Designing a minibinder against a sensor histidine kinase

A tyrosine stands on a helix of this sensor histidine kinase from Culturomica, next to a phenylalanine and close to a glycine-rich stretch of chain. These features mark the site occupied by an 82-residue minibinder.

The target, which may be one domain of the kinase, has this sequence: MHRSSYDIESRSTELINEFRIIYNEKKITFSLDIPPNTELLYVDPFYFDNCLRNLFDNAIKYSGNEPIITMACTQSEEKTSIIITDNGIGISRNNRKKVFRSFFRSAEAPVVKGHGIGLAFVRQIVKIHGGKLDLQSVPEKGSTFTITLPNKIVKS

The starting binder is: HNDGRLSYTFEVVEEDGIKYVYIAANAPDFAKIMKDLLKEELGEKVNISLEALGKYRHRIIIKDENVSGKKVYDLLVEFVNN

The binder's first strand pairs with target residues Val112 to Gly114. The loop before that strand meets the target's Phe46, Tyr47 and Asn50, while the first helix lies against its Phe121 and Gln124. All structures and effects described here are computed, from predicted complexes assessed at the interface, and none is measured. Each candidate is made from the current lead and compared with it.

The first candidate carries E78F, in the binder's second helix, where the glutamate only grazes target Arg101. Predicted affinity increases, and this becomes the current lead. Phe78 makes no steady target contact in this model, so the contacts do not explain the gain.

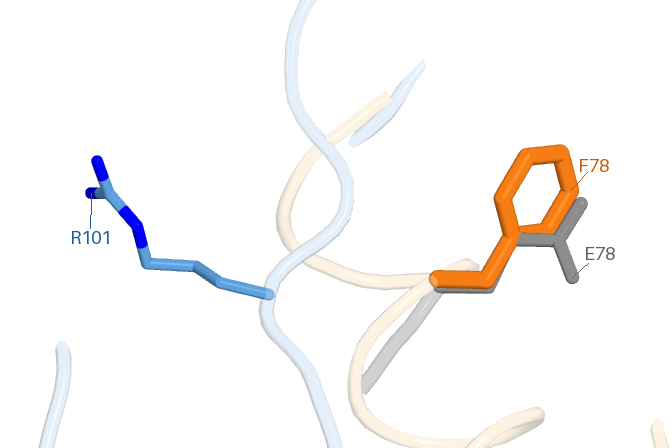
E78F beside target Arg101, with the old side chain gray, the new one orange and the target's residues blue. Only one of the repeated predictions is pictured each time, with dashes for its possible hydrogen bonds; the text follows the consensus of the predictions, so the two can differ.

T9V edits a threonine of the binder's first strand that rests against target Lys113. Predicted affinity is essentially unchanged, and the lead stays. Valine has a similar branched shape and keeps the contact, suggesting that the hydroxyl contributes little.

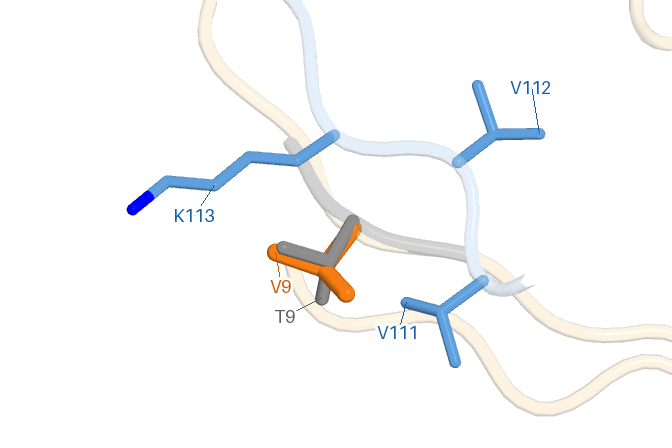
T9V with target Val111, Val112 and Lys113.

R5T, L6Q and Y8N come together. Binder Arg5 lies against target Arg53 and His115, Leu6 against Phe46, Tyr47 and Ile117, and Tyr8 against Gly114 and His115. Predicted affinity decreases sharply, and the candidate is dropped. It cannot be placed on the target with confidence. Small or polar replacements probably strip too much packing from this segment, though their shares cannot be separated.

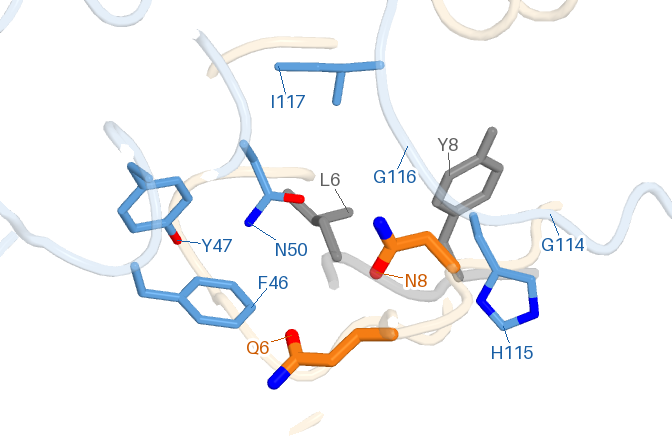
L6Q and Y8N laid onto the earlier design's pose, with target Phe46, Tyr47, Asn50 and Gly114 to Ile117.

Y8L, F10A and Y73L replace binder aromatics: Tyr8 packs against target Gly114 and His115, Phe10 against Val112, and Tyr73 against Pro110 and Val112. The result is a decrease in predicted affinity, so the lead stands. The strand keeps its backbone pairing, but positions 8 and 10 lose their packing, and Leu73 touches target Ala107 and Pro110 without reaching Val112. Backbone pairing seems to need support from the side chains covering it.

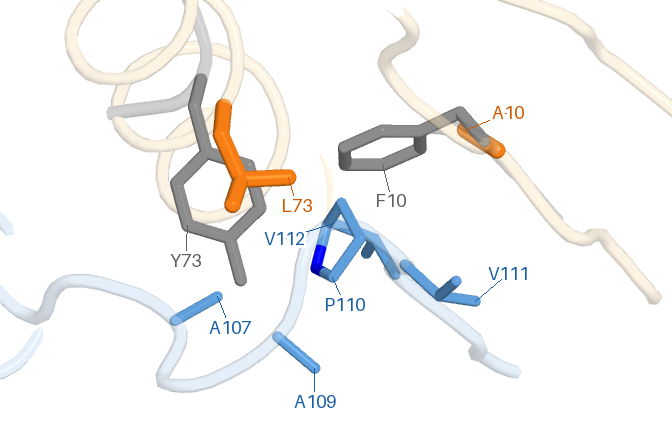
Y73L and F10A with target Ala107 and Ala109 to Val112.

In the binder's first helix, D36L replaces an aspartate that just brushes target Gln124. Predicted affinity holds level, and the edit is not kept. Leucine does pack against Gln124, but binder Asp29 loses a hydrogen bond to target Tyr47, which may offset the added packing.

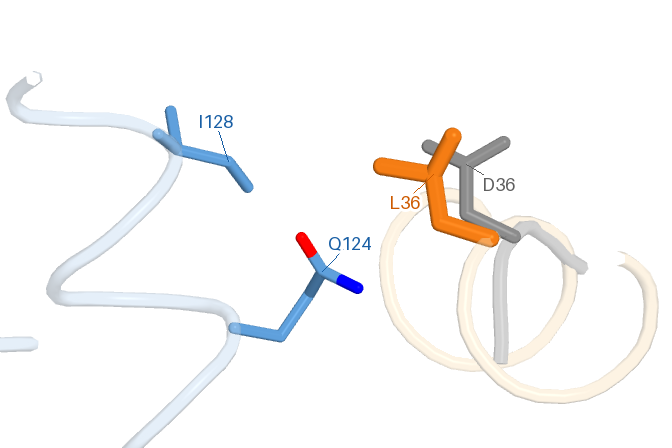
D36L with target Gln124 and Ile128.

F10Y adds a hydroxyl to the binder ring covering target Val112. There is no appreciable change in predicted affinity, and phenylalanine stays. Tyrosine preserves both the packing and the backbone hydrogen bond, so either ring appears to serve.

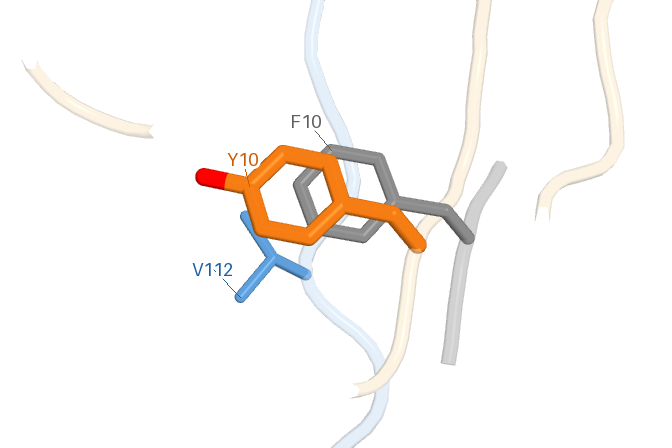
F10Y with target Val112.

E11D shortens a glutamate on the binder's strand that lies against target Val111. Predicted affinity decreases, and the lead is retained. Aspartate still touches Val111, so no lost contact explains the result. Perhaps the shorter chain offers valine less hydrocarbon, or suits a strand less well.

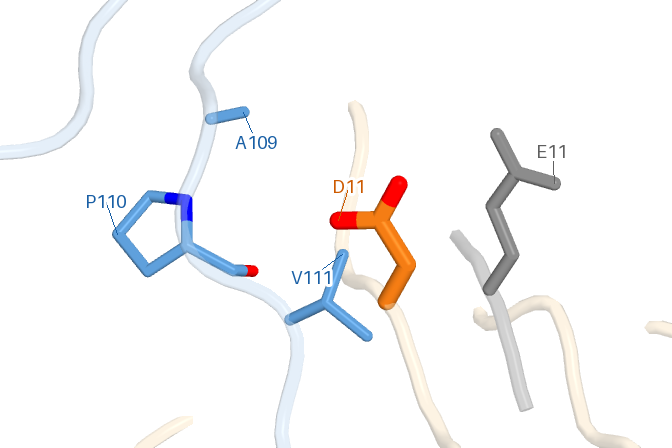
E11D with target Ala109, Pro110 and Val111.

L6I alters the binder loop leucine that sits against target Phe46, Tyr47 and Ile117, its backbone hydrogen-bonded to Asn50 and Gly116. Here predicted affinity increases, giving a new lead. Isoleucine keeps these interactions and also packs against Asn50. Since the residues are isomers, the likely advantage is shape, with branching nearer the backbone fitting this hydrophobic patch more closely.

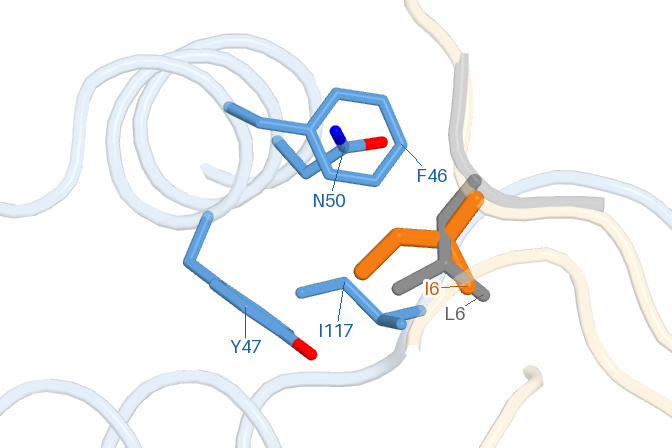
L6I with target Phe46, Tyr47, Asn50 and Ile117.

T9E puts a negative charge in place of the binder threonine that touches target Lys113. Predicted affinity stays about the same, as does the lead. Glutamate packs against target Val111 and Lys113 but forms no salt bridge. With valine also tolerated, this position seems undemanding.

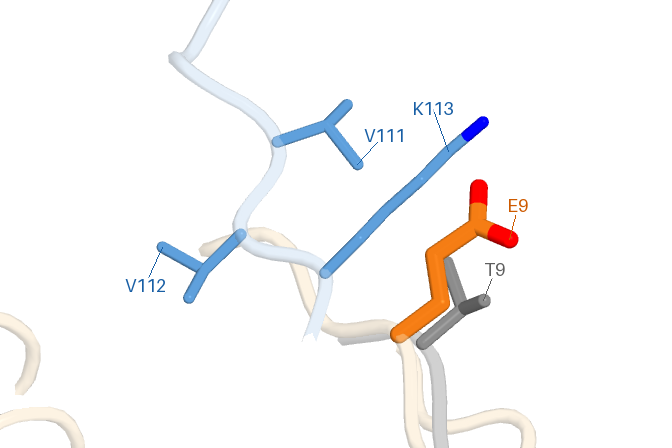
T9E with target Val111, Val112 and Lys113.

The next candidate combines F10V, A27F and V77N. Binder Phe10 covers target Val112, Val77 lightly touches that same residue, and Ala27 meets Tyr47. A large decrease in predicted affinity follows, and the edits are discarded. Val10 no longer packs against Val112, although Asn77 does. Phe27 reaches target Phe46 and Tyr47, while binder Ile6 and Asp29 lose interactions with Tyr47. Crowding there and poorer cover of Val112 could both contribute.

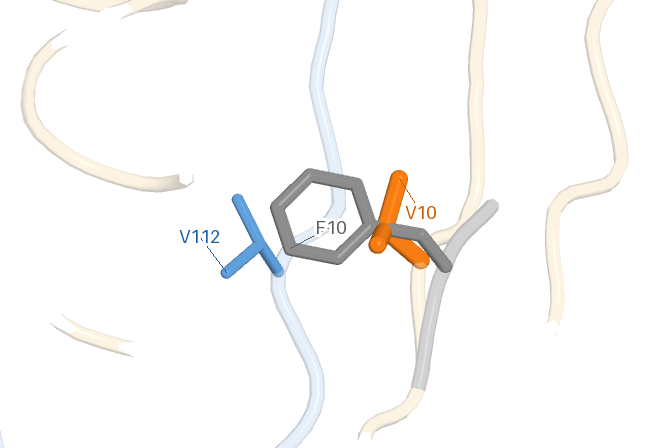
F10V with target Val112.

K55E reverses the charge of a binder loop residue with no steady target contact. Predicted affinity hardly moves, and lysine stays. The glutamate finds no partner either, as expected away from the interface.

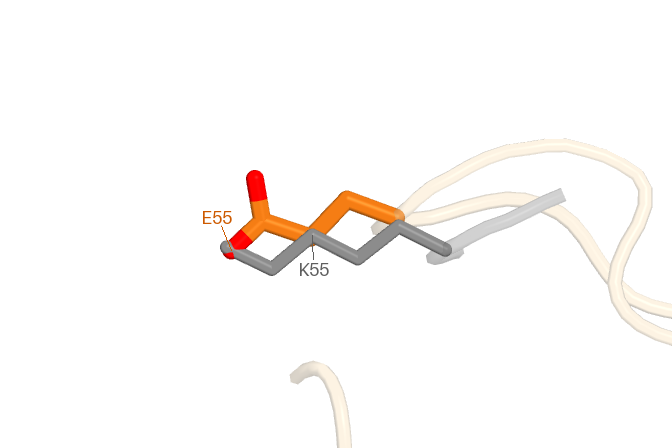
K55E, with no target residue close enough to be drawn.

L37A, K70L and Y73W span both binder helices. Leu37 packs against target Ala120, Phe121 and Gln124, Lys70 against Phe103, and Tyr73 against Phe103, Ala109, Pro110 and Val112. Predicted affinity decreases steeply, leaving the lead in place. Leu70 extends to target Ser102 and Phe104, and Trp73 hydrogen-bonds to the Pro110 backbone but leaves Phe103. Ala37 retains only Gln124. Lost packing around Phe121 is a plausible cause, though no edit is isolated.

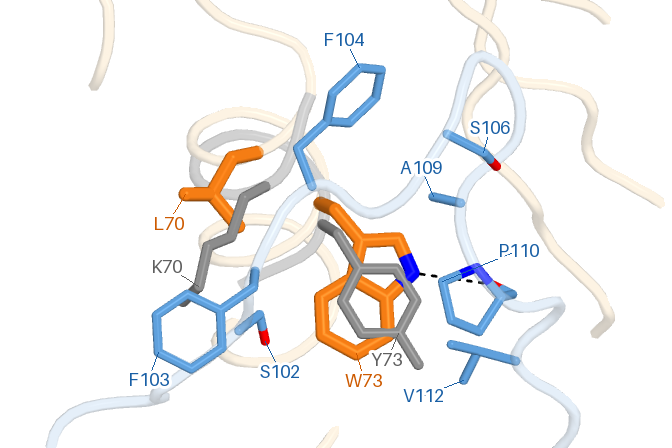
Y73W and K70L with target Ser102 to Phe104, Pro110 and Val112.

I6V, A27Y and F79W are tried together. Binder Ile6 touches target Phe46, Tyr47, Asn50 and Ile117, Ala27 touches Tyr47, and Phe79 lies against Phe121. The decrease in predicted affinity is large, and none is kept. Valine gives up packing with Tyr47 and Asn50, Tyr27 meets Phe46 and Tyr47, and Trp79 adds Ala120. Binder Asp29 loses its hydrogen bonds to Tyr47. As with A27F, a ring at position 27 may disturb its neighbours, though the other edits could also matter.

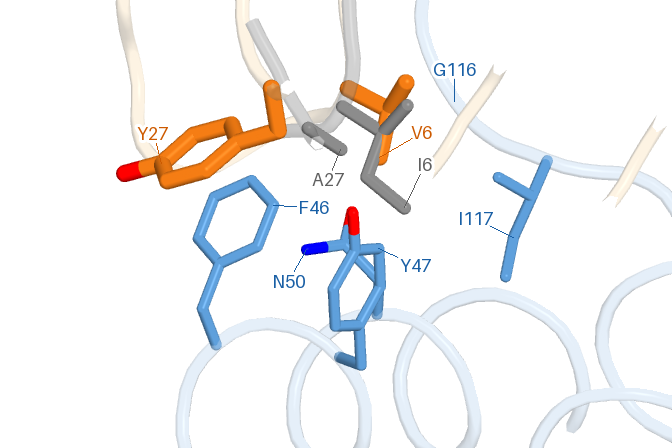
I6V and A27Y with target Phe46, Tyr47, Asn50, Gly116 and Ile117.

F10Y returns alongside A27G and K70I, at binder positions touching target Val112, Tyr47 and Phe103, respectively. Predicted affinity decreases, so the lead carries on. Tyr10 and Ile70 keep their partners, but Gly27 scarcely reaches Tyr47, and binder Asp29 loses a hydrogen bond to it. Because F10Y alone was neutral in an earlier lead, the other edits are likelier causes. Glycine both removes a methyl group and loosens a loop.

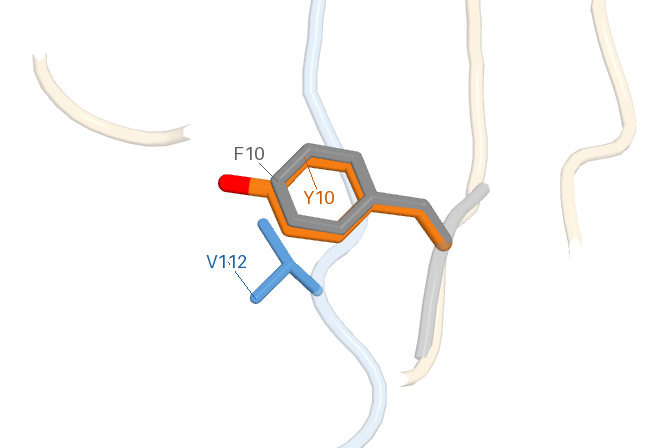
F10Y with target Val112.

E11F, M34W and N82W introduce large rings. Binder Glu11 rests on target Val111 and Met34 on Phe121, while the terminal Asn82 makes only glancing contacts, including Gly118 to Ala120. Predicted affinity decreases greatly, and the candidate is set aside. Phe11 and Trp34 keep the old partners and Trp82 packs against target Ile91 and Leu119, but binder Phe79 loses its backbone hydrogen bond to Gly118. The added bulk may prevent close seating.

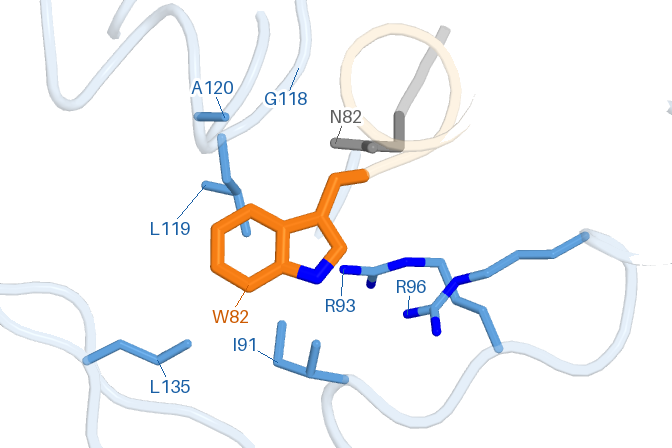
N82W with target Ile91, Arg93, Arg96, Gly118 to Ala120 and Leu135.

I6Y replaces the binder isoleucine nestled against target Phe46, Tyr47, Asn50 and Ile117. On its own, it brings a large decrease in predicted affinity, and isoleucine stays. Tyrosine touches the same residues, but its backbone hydrogen-bonds to target His115 instead of Asn50 and Gly116. Binder Met34 and Phe79 also lose contact with target Phe121. The ring is probably too large, shifting the loop and the binder with it.

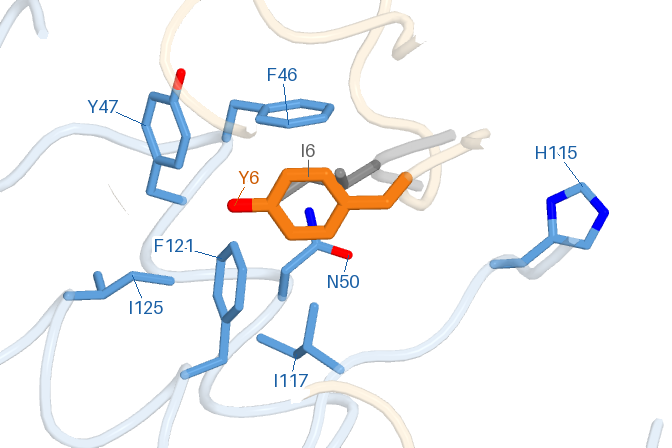
I6Y with target Phe46, Tyr47, Asn50, His115, Ile117 and Phe121.

R5Y, L37I and K70Q form the next candidate. Binder Arg5 lies against target Arg53 and His115, Leu37 against Ala120, Phe121 and Gln124, and Lys70 against Phe103. Predicted affinity increases, and it becomes the current lead. Each new residue keeps its predecessor's partners. Binder Asp3 gains a hydrogen bond to target His115 and Tyr8 regains one to the Gly116 backbone, although Phe79 loses its interactions with Gly118 and Phe121. Removing a positive charge beside Arg53 may relieve repulsion, but the gain belongs to the edits as a group.

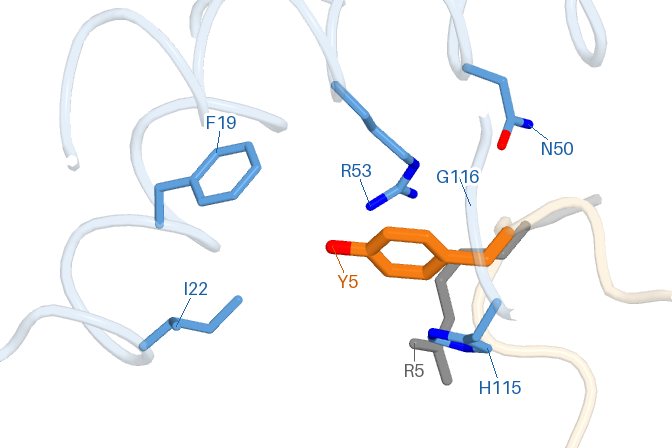
R5Y with target Phe19, Ile22, Asn50, Arg53, His115 and Gly116.

D3P replaces the binder loop aspartate that hydrogen-bonds to target His115. Predicted affinity is little changed, and the edit is not adopted. Proline loses that bond and only skims target Arg53, while binder Asn2 and Tyr8 now pack against His115, perhaps compensating.

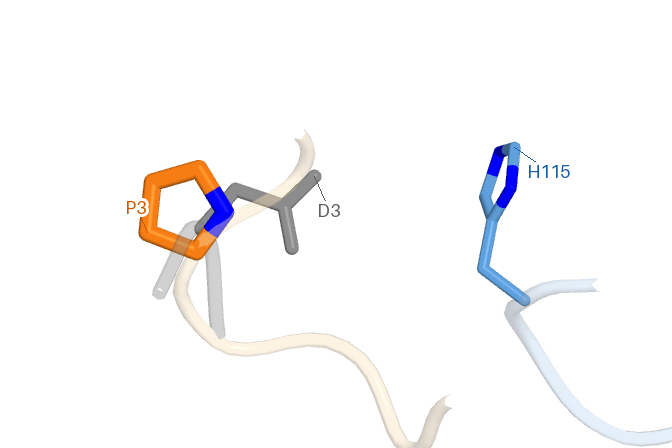
D3P with target His115.

The best design overall carries R5Y, L6I, L37I, K70Q and E78F. Its interface is modelled with confidence, and its predicted affinity is far above that of the starting binder.

Its sequence is: HNDGYISYTFEVVEEDGIKYVYIAANAPDFAKIMKDILKEELGEKVNISLEALGKYRHRIIIKDENVSGQKVYDLLVFFVNN

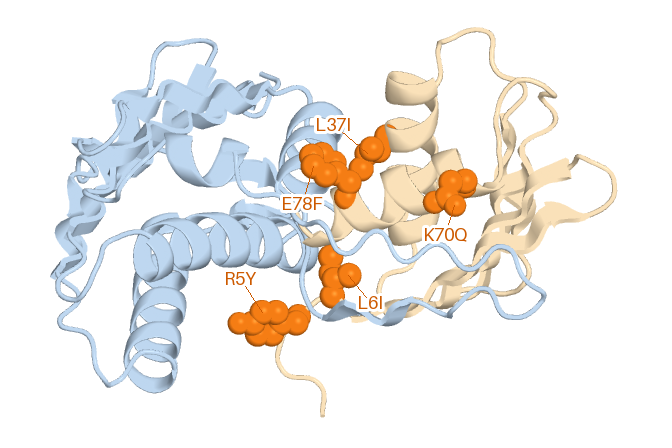
The whole final complex, with the target pale blue, the binder pale orange and side chains that differ from the start as orange spheres.

For this target, the predictions favor a medium-sized aliphatic residue at binder position 6, best of those tried being isoleucine, fitted against target Phe46, Tyr47 and Ile117 with backbone hydrogen bonds to Asn50 and Gly116. They favor a strand paired with target Val112 to Gly114, with glutamate over aspartate at binder position 11 and phenylalanine or tyrosine at 10. Phenylalanine is preferred to glutamate at 78, for unclear reasons, while positions 3, 9, 36 and 55 tolerate the changes tried.

Combined edits suggest, less firmly, keeping aromatics at binder positions 8 and 73, alanine at 27 beside target Tyr47, and leucine or isoleucine at 37, which joins binder Phe30, Ile33 and Met34 around target Phe121. Tyrosine at 5 and glutamine at 70 are favored only as part of a group with Ile37. The predictions argue against tyrosine at 6, against stripping packing from the strand and the loop before it, and, more tentatively, against forcing larger rings into positions such as 27, 34 and 82.